# Varying a nanobody against the OmpA-like domain of porin F

The starting design is a 124-residue nanobody that lies across a strand and a neighboring helix in the OmpA-like domain of outer membrane porin F from Pseudomonas aeruginosa.

Target sequence: AVAEVVRVQLDVKFDFDKSKVKENSYADIKNLADFMKQYPSTSTTVEGHTDSVGTDAYNQKLSERRANAVRDVLVNEYGVEGGRVNAVGYGESRPVADNATAEGRAINRRVEAEVEAEA

Starting design: QVQLVESGGGLVQAGGSLRLSCAASGFIFVLSIMGWYRQAPGKQRELVAAISLLGYTDYGDSVKGRFTISRGNAKNTVYLQMNSLSVEDTAVYYCARLRGLRRGEFGDDGVDYWGQGTQVTVSS

Folding the sequences together gives this model.
């Protein structure tokens, strides 16, 4: 498909070792859901991430759980069609902040989204 | 064939207001991150405001509270409402499309297309 893809970090943060979507993140997830419902040709890939604490294998699964938790909110809470929402995890492999600091690790514990539409 | 065409610039007295418009074509506008940058003589081009496809906004510190970025997706247009203008706001203002980088990375190296610019001059 001829599509433009935009990476947008959802403002969805996670506590250490957790995959629960925090109450203050639901507004950002709803904004994405509302956008997708207004523009039906769009799809999204929700991408989970961890900090560097723990094994690669453990963090891969944790990141998948984070991505799926956000997907479930989009689909089950806000009614986005499931076929339009993909979820993937990247474990600790794609940091955006310094894992050597507590602040950087908190930033890395996140879910991002790619939004795509056909031209 | 991306085009960004600014309008609405001009001369305004301090304390006044202007509204800039940027008409966009050649890309899927609703799936874009758009911004306004400005460059005063002898200064580096700086971010004024940015707006994501989801409506999140970011502002330069010197304009926060005075300027508002918005988008009209039906008209493929991004706007900058500039209130309480001062002489320090005098610059060429540029419409820009951003590459969709991570939040907080709105430097000018994150811009993939620039408009021609429109002059804003604030007189005392």
């Amino acid at each position: 498909a001829v599509a433009e893809v935009v990476r947008v970090q959802l403002d969805v943060k996670f506590d250490f070792d957790k995959s629960k979507v925090k109450e203050n993140s639901y507004a950002d997830i709803k904004n994405l859901a509302d956008f997708m419902k207004q523009y039906p040709s769009t799809s999204t890939t929700v991408e989970g991430h961890t900090d560097s604490v723990g094994t690669d294998a453990y963090n891969q699964k944790l990141s998948e759980r984070r991505a799926n938790a956000v997907r479930d909110v989009l689909v089950n809470e806000y009614g986005v069609e499931g076929g339009r929402v993909n979820a993937v995890g990247y474990g600790e492999s794609r940091p955006v902040a310094d894992n050597a600091t507590a602040e950087g690790r908190a930033i890395n514990r996140r879910v991002e989204a790619e939004v795509e539409a056909e031209a | 064939q991306v085009q960004l065409v600014e309008s609405g610039g001009g001369l305004v007295q301090a304390g006044g207001s202007l509204r800039l418009s940027c008409a966009a074509s050649g890309f899927i506008f609703v799936l874009s991150i758009m911004g306004w940058y400005r460059q005063a003589p002898g200064k580096q081009r700086e971010l004024v405001a940015a707006i994501s496809l989801l409506g999140y906004t970011d502002y330069g510190d010197s304009v926060k509270g005075r300027f508002t970025i918005s988008r009209g997706n039906a008209k493929n247009t991004v706007y900058l409402q500039m209130n309480s203008l001062s002489v320090e706001d005098t610059a060429v203002y540029y419409c820009a499309r951003l590459r969709g980088l991570r939040r907080g990375e709105f430097g000018d190296d994150g811009v993939d297309y620039w408009g021609q610019g429109t002059q804003v001059t604030v007189s005392s």

All structures and binding effects described here are computed, not measured. Residues are numbered sequentially along each chain, without an antibody numbering scheme.

The binder's CDR1 and CDR2 loops set Leu31, Ile33, Leu53 and Leu54 against a hydrophobic patch formed by target Val6, Val8, Leu32, Phe35 and Val115. Binder Tyr56 hydrogen-bonds to target Asp28 and Asn31 on the helix. In CDR3, Arg97 and Arg103 form salt bridges with target Glu4 and Asp11, respectively. Each round mutates the running best, initially this design, and is compared with it.

## Round 1: Phe27→His and Ile28→Arg

In CDR1, Phe27 grazes target Glu4, while Ile28 rests against target Glu4 and Ala119. In a word, the prediction for this pair is worse. The variant cannot be placed reliably on the target, so no contacts explain the loss, and neither mutation is kept.

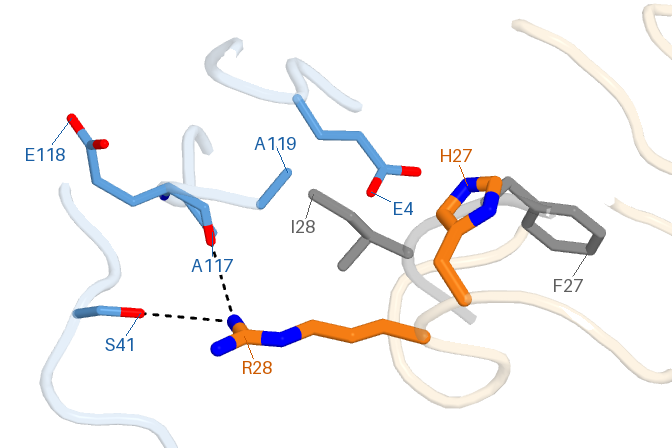
Phe27→His and Ile28→Arg near target Glu4 and Ala119, with old side chains in gray, new ones in orange and target residues in blue. Here and below, any dashes link polar atoms that lie close in one sampled model; a bond that most other predictions lack is treated as absent in the text.

## Round 2: Leu31→Phe and Leu53→Trp

Both binder leucines touch target Val6 and Val115. Leu31 also meets target Glu4 and Glu116, and Leu53 meets target Val8 and Phe35. Incorporating both aromatics is predicted to reduce affinity sharply. No dependable complex emerges, perhaps because the rings crowd the patch, and the starting design stands.

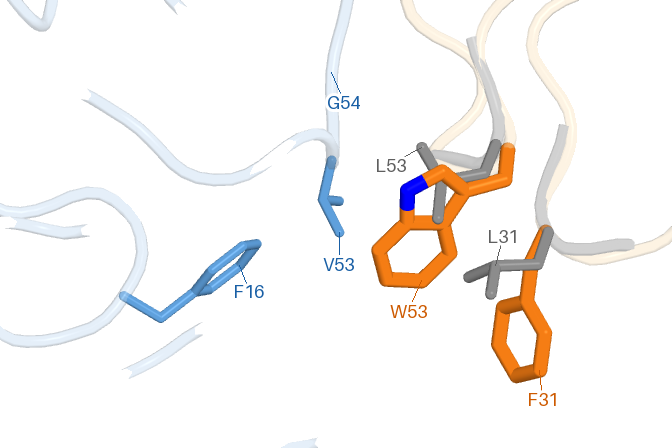
Leu31→Phe and Leu53→Trp, with the old binder laid onto the new pose near target Phe16, Val53 and Gly54.

## Round 3: Leu31→Ile

Binder Leu31, lying against target Glu4, Val6, Val115 and Glu116, now changes alone. The model says isoleucine strengthens the interface, and this variant becomes the running best.

Ile31 retains target Glu4 and Val6 but exchanges the others for Phe35 and Ala117, while binder Arg102 leaves target Val96. Isoleucine is the same size as leucine but branches closer to the backbone, so the gain probably comes from shape.

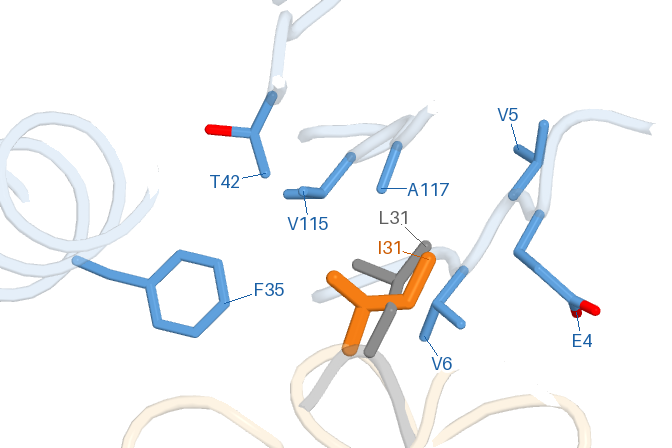
Leu31→Ile among target Glu4, Val6, Phe35, Val115 and Ala117.

## Round 4: Ile28→Asn and Leu101→Phe

Binder Ile28 touches target Glu4, Ala117 and Ala119, and Leu101 in CDR3 brushes target Arg7 and Gln9. The predicted effect is best summed up as neutral, and the running best stays.

Asn28 hydrogen-bonds to the backbone of target Glu118, which may offset the lost nonpolar contact. Phe101 only skims the target strand, so its ring appears to add little.

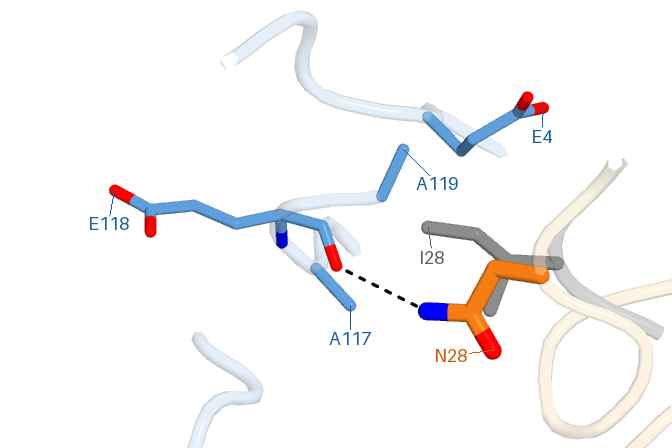
Ile28→Asn beside target Glu4, Ala117, Glu118 and Ala119.

## Round 5: Leu54→Phe and Arg102→Ile

Binder Leu54 nestles against target Val8, Leu32 and Phe35. Binder Arg102 forms a salt bridge with target Glu112 while lying against the like-charged target Arg7. Incorporating these mutations is expected to reduce affinity, so both are dropped.

Phe54 reaches the same partners as leucine, and Ile102 makes only glancing contact with target Gln9. Losing the salt bridge may outweigh the relief from repulsion, although the bulkier ring could also be responsible.

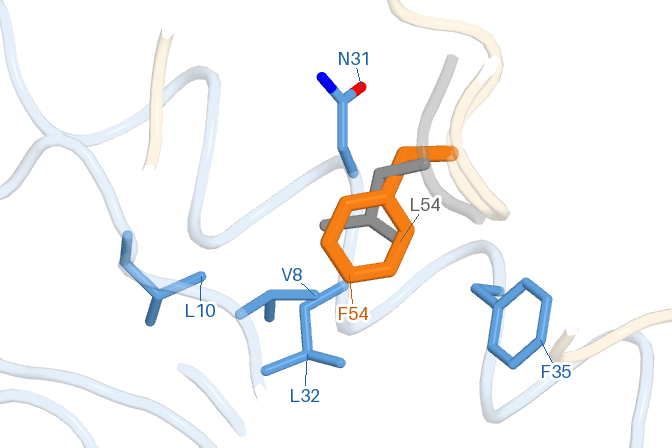
Leu54→Phe beside target Val8, Leu32 and Phe35.

## Round 6: Ile28→Asn

Binder Ile28, in contact with target Glu4, Ala117 and Ala119, is mutated by itself. The model says asparagine leaves the interface about as strong as before, and it is not adopted.

Asn28 again bonds to the backbone of target Glu118, and its own backbone bonds to target Glu4. This site near the ends of the target chain seems to accept hydrogen bonding in place of nonpolar contact.

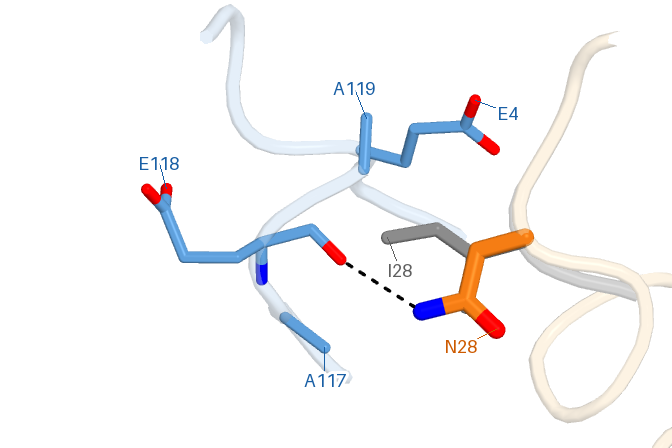
Ile28→Asn with target Glu4 and Ala117 through Ala119.

## Round 7: Leu54→Glu and Glu105→Val

Binder Leu54 sits against target Val8, Leu32 and Phe35, whereas Glu105 in CDR3 has no lasting partner. Put briefly, the prediction is far worse, and the pair is discarded.

The binder finds no well-defined position. Burying a carboxylate among hydrophobic side chains strips it of water without supplying a partner, which makes Glu54 the likelier cause, though it is not tested alone.

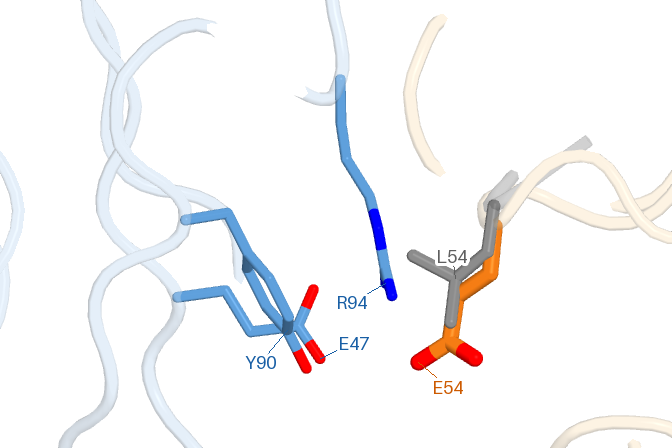
Leu54→Glu, with the old binder laid onto the new pose near target Glu47, Tyr90 and Arg94.

## Round 8: Gly100→His and Arg103→Lys

In CDR3, Gly100 lightly touches target Arg7, and Arg103 forms a salt bridge with target Asp11. Incorporating the pair is predicted to boost affinity, and both join Ile31 in the running best.

His100 leans against target Arg7, and Lys103 trades the salt bridge for a hydrogen bond from its backbone to target Gln9. Binder Arg99 now pairs backbone to backbone with target Arg7, and binder Ile33 reaches target Val8. CDR3 plausibly fits the strand more closely, but neither mutation can be credited separately.

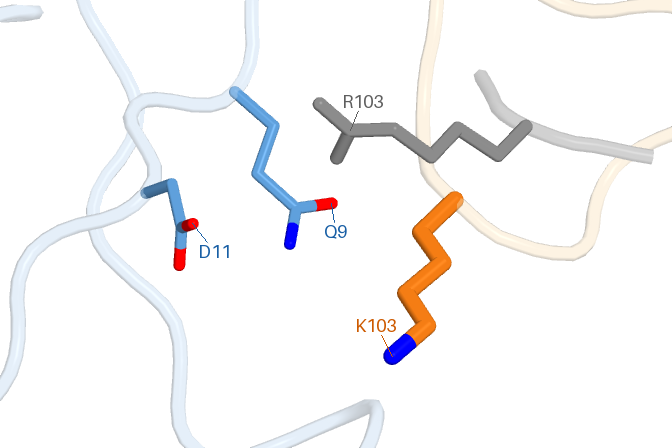
Arg103→Lys near target Gln9 and Asp11.

## Round 9: Gly110→Asn

Gly110 lies late in CDR3 and makes no persistent target contact. The model says asparagine probably weakens the interface, so glycine stays.

Asn110 also lacks a steady partner, yet binder Arg99 and His100 lose their hold on target Arg7. Any effect is presumably indirect: glycine permits backbone angles that the loop may need.

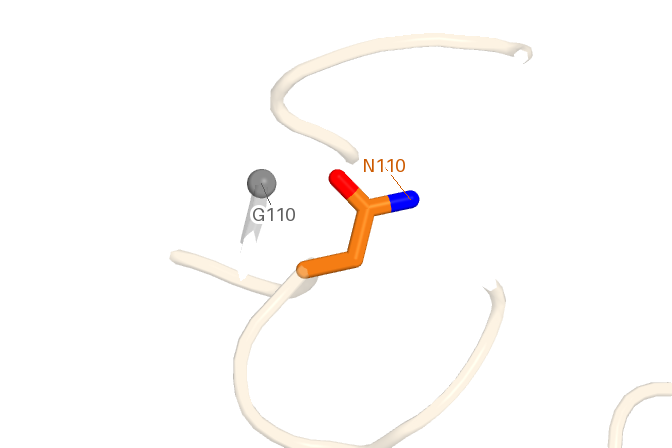
Gly110→Asn, with no target residue close enough to be drawn.

## Round 10: Ile33→Ala and His100→Ser

Binder Ile33 covers target Val6 and Val8, and binder His100 rests on target Arg7. In short, the computed result is far worse, and neither mutation is retained.

Ala33 makes no stable contact. Ser100 still meets target Arg7, but binder Arg99 and Leu101 lose their backbone bonds to it. Shortening Ile33 may leave a gap over the valines, though this round alone cannot separate the mutations.

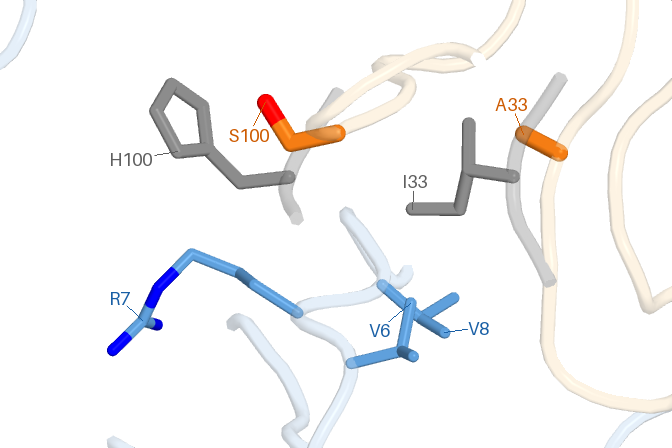
Ile33→Ala and His100→Ser beside target Val6, Arg7 and Val8.

## Round 11: His100→Ser

Binder His100, against target Arg7, now changes alone. Incorporating serine is expected to leave affinity essentially unaltered, and the running best keeps histidine.

Ser100 only grazes target Arg7, and binder Leu101 loses its backbone bond there, with little apparent cost. The histidine ring therefore seems dispensable, which points to Ile33→Ala as the main source of the loss in round 10.

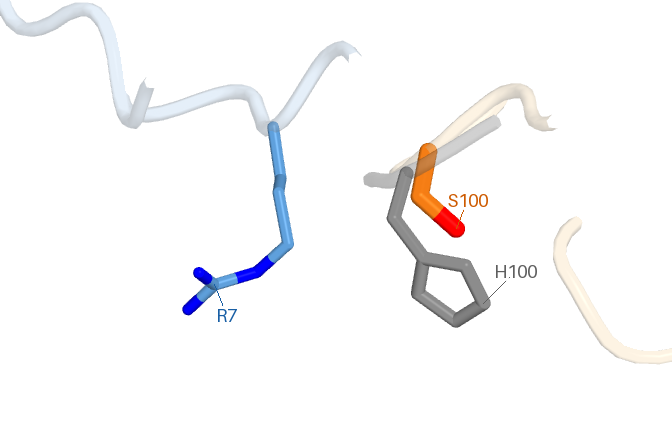
His100→Ser next to target Arg7.

## Round 12: Leu53→Trp and Arg99→Gln

Binder Leu53 is surrounded by target Val6, Val8, Phe35 and Val115, and binder Arg99 pairs with the backbone of target Arg7. The model says these mutations greatly weaken the interface, and they are set aside.

No trustworthy arrangement is found. Both variants carrying Trp53 fare badly, suggesting that tryptophan is too large here, although each also carries another mutation.

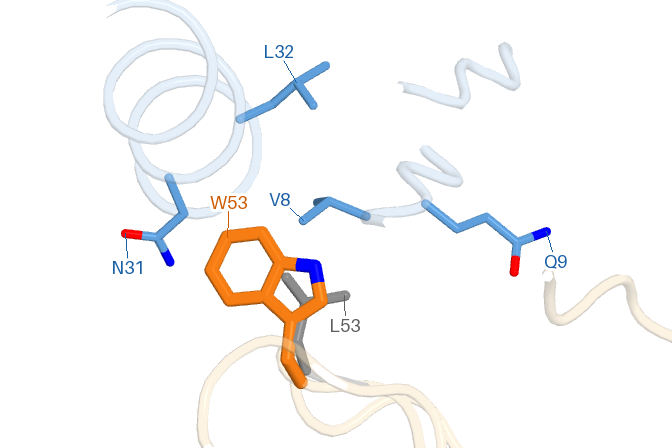
Leu53→Trp, with the old binder laid onto the new pose near target Val8, Gln9, Asn31 and Leu32.

## Round 13: Ile31→Tyr

Binder Ile31 fits against target Glu4, Phe35 and Ala117. The prediction for tyrosine comes down to far worse, so isoleucine remains.

Tyr31 keeps those partners and adds target Tyr39, but binder Ile28, Ile33 and Arg99 lose contacts with target Glu4, Val8 and Arg7, respectively. The large ring probably pushes the binder away from the strand, so a local gain costs contact elsewhere.

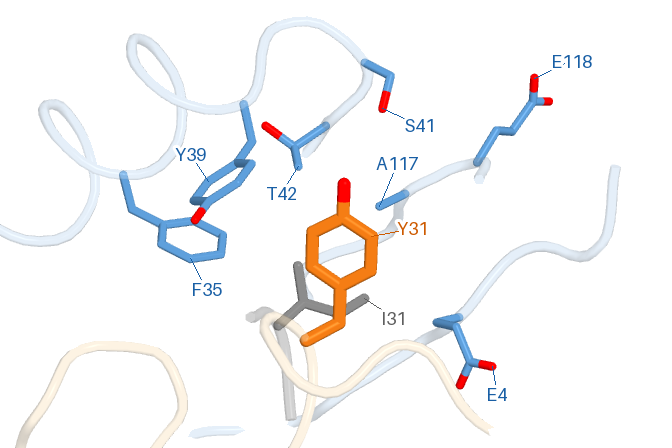
Ile31→Tyr among target Glu4, Phe35, Tyr39 and Ala117.

## Round 14: Leu101→Tyr and Glu105→Leu

In CDR3, Leu101 shares a backbone hydrogen bond with target Arg7, and Glu105 just reaches target Val96. Incorporating both mutations is predicted to boost affinity greatly, and they enter the running best.

Tyr101 pairs with the backbones of target Arg7 and Gln9 and lies against Val8 between them. Leu105 settles onto target Val96, a nonpolar surface better suited to leucine than to glutamate. Longer strand pairing and added hydrophobic contact may both contribute.

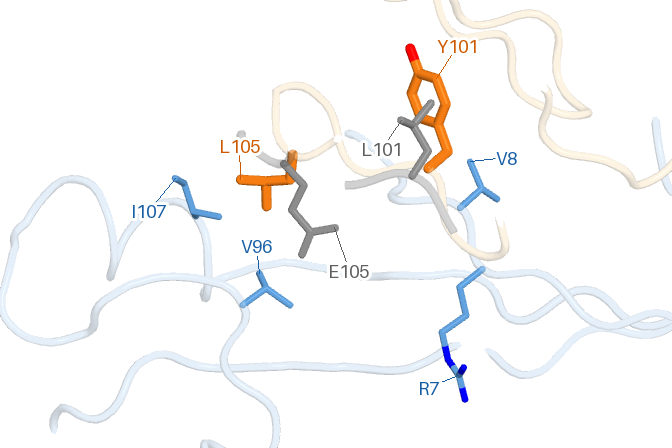
Leu101→Tyr and Glu105→Leu with target Arg7, Val8, Val96 and Ile107.

## Round 15: Arg99→Tyr

Binder Arg99 now forms a salt bridge with target Glu4 and hydrogen-bonds to the backbones of target Val5 and Arg7. The model says tyrosine weakens the interface, so arginine is kept.

Tyr99 preserves only the backbone pairing with target Arg7. An uncharged ring cannot replace the salt bridge, which likely accounts for part of the loss.

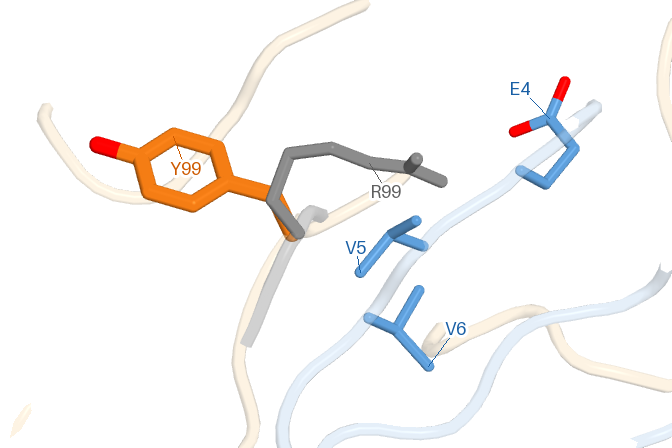
Arg99→Tyr beside target Glu4, Val5 and Val6.

## Round 16: Leu98→Met and Leu105→Ile

In CDR3, Leu98 skims target Val6, and Leu105 rests on target Val96. In a word, the modelled outcome is worse, and the running best is unchanged.

Met98 and Ile105 make much the same contacts as their predecessors, which leaves the result without a local explanation. Elsewhere, binder Arg97 loses its salt bridge with target Glu4, and binder Ile28 slips from target Ala117 and Glu118, possibly reflecting a small shift in seating.

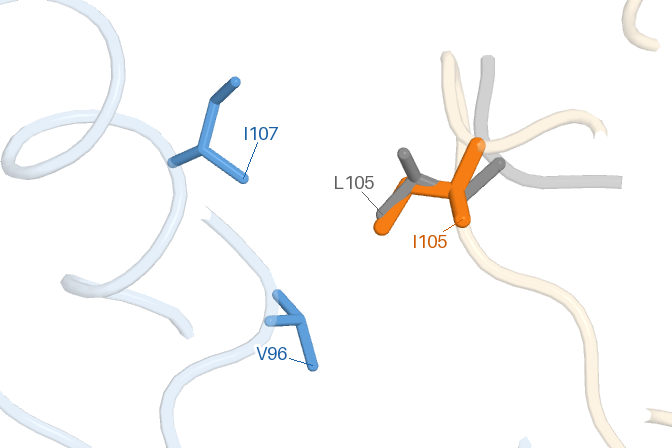
Leu105→Ile near target Val96 and Ile107.

## The final design

The best design overall is that of round 14, carrying Leu31→Ile, Gly100→His, Leu101→Tyr, Arg103→Lys and Glu105→Leu. Its interface is modelled with confidence, and it is predicted to bind far better than the start.

Final sequence: QVQLVESGGGLVQAGGSLRLSCAASGFIFVISIMGWYRQAPGKQRELVAAISLLGYTDYGDSVKGRFTISRGNAKNTVYLQMNSLSVEDTAVYYCARLRHYRKGLFGDDGVDYWGQGTQVTVSS

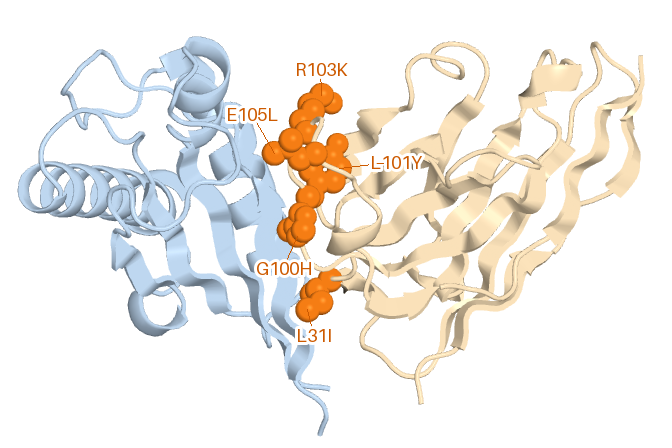
The whole final complex, with the target in pale blue, the binder in pale orange and side chains that differ from the start as orange spheres.

## What this target wants from a binder

The predictions favor medium-sized aliphatic side chains over the target's hydrophobic patch around Val6, Val8 and Phe35: isoleucine at binder positions 31 and 33, and leucine at 53 and 54. Beside them, binder Tyr56 hydrogen-bonds to the target helix, though it is never varied.

They also favor a CDR3 whose backbone pairs with target Arg7 and Gln9 through binder positions 99 and 101. Binder Arg97 and Arg99 supply positive charge for target Glu4, and binder Arg102 does so for target Glu112. Binder Tyr101 and Leu105, favored as a pair, cover target Val8 and Val96. Binder positions 28 and 100 are more tolerant, accepting asparagine and serine, respectively.

The clearest things to avoid in the binder are tyrosine at 31 or 99 and alanine at 33, and Gly110 is probably best left alone. Tryptophan at 53 and glutamate at 54 also look unfavorable, on the evidence of paired mutations only. Overall, the predictions favor filling the hydrophobic patch without crowding it, while keeping CDR3 paired with the target strand.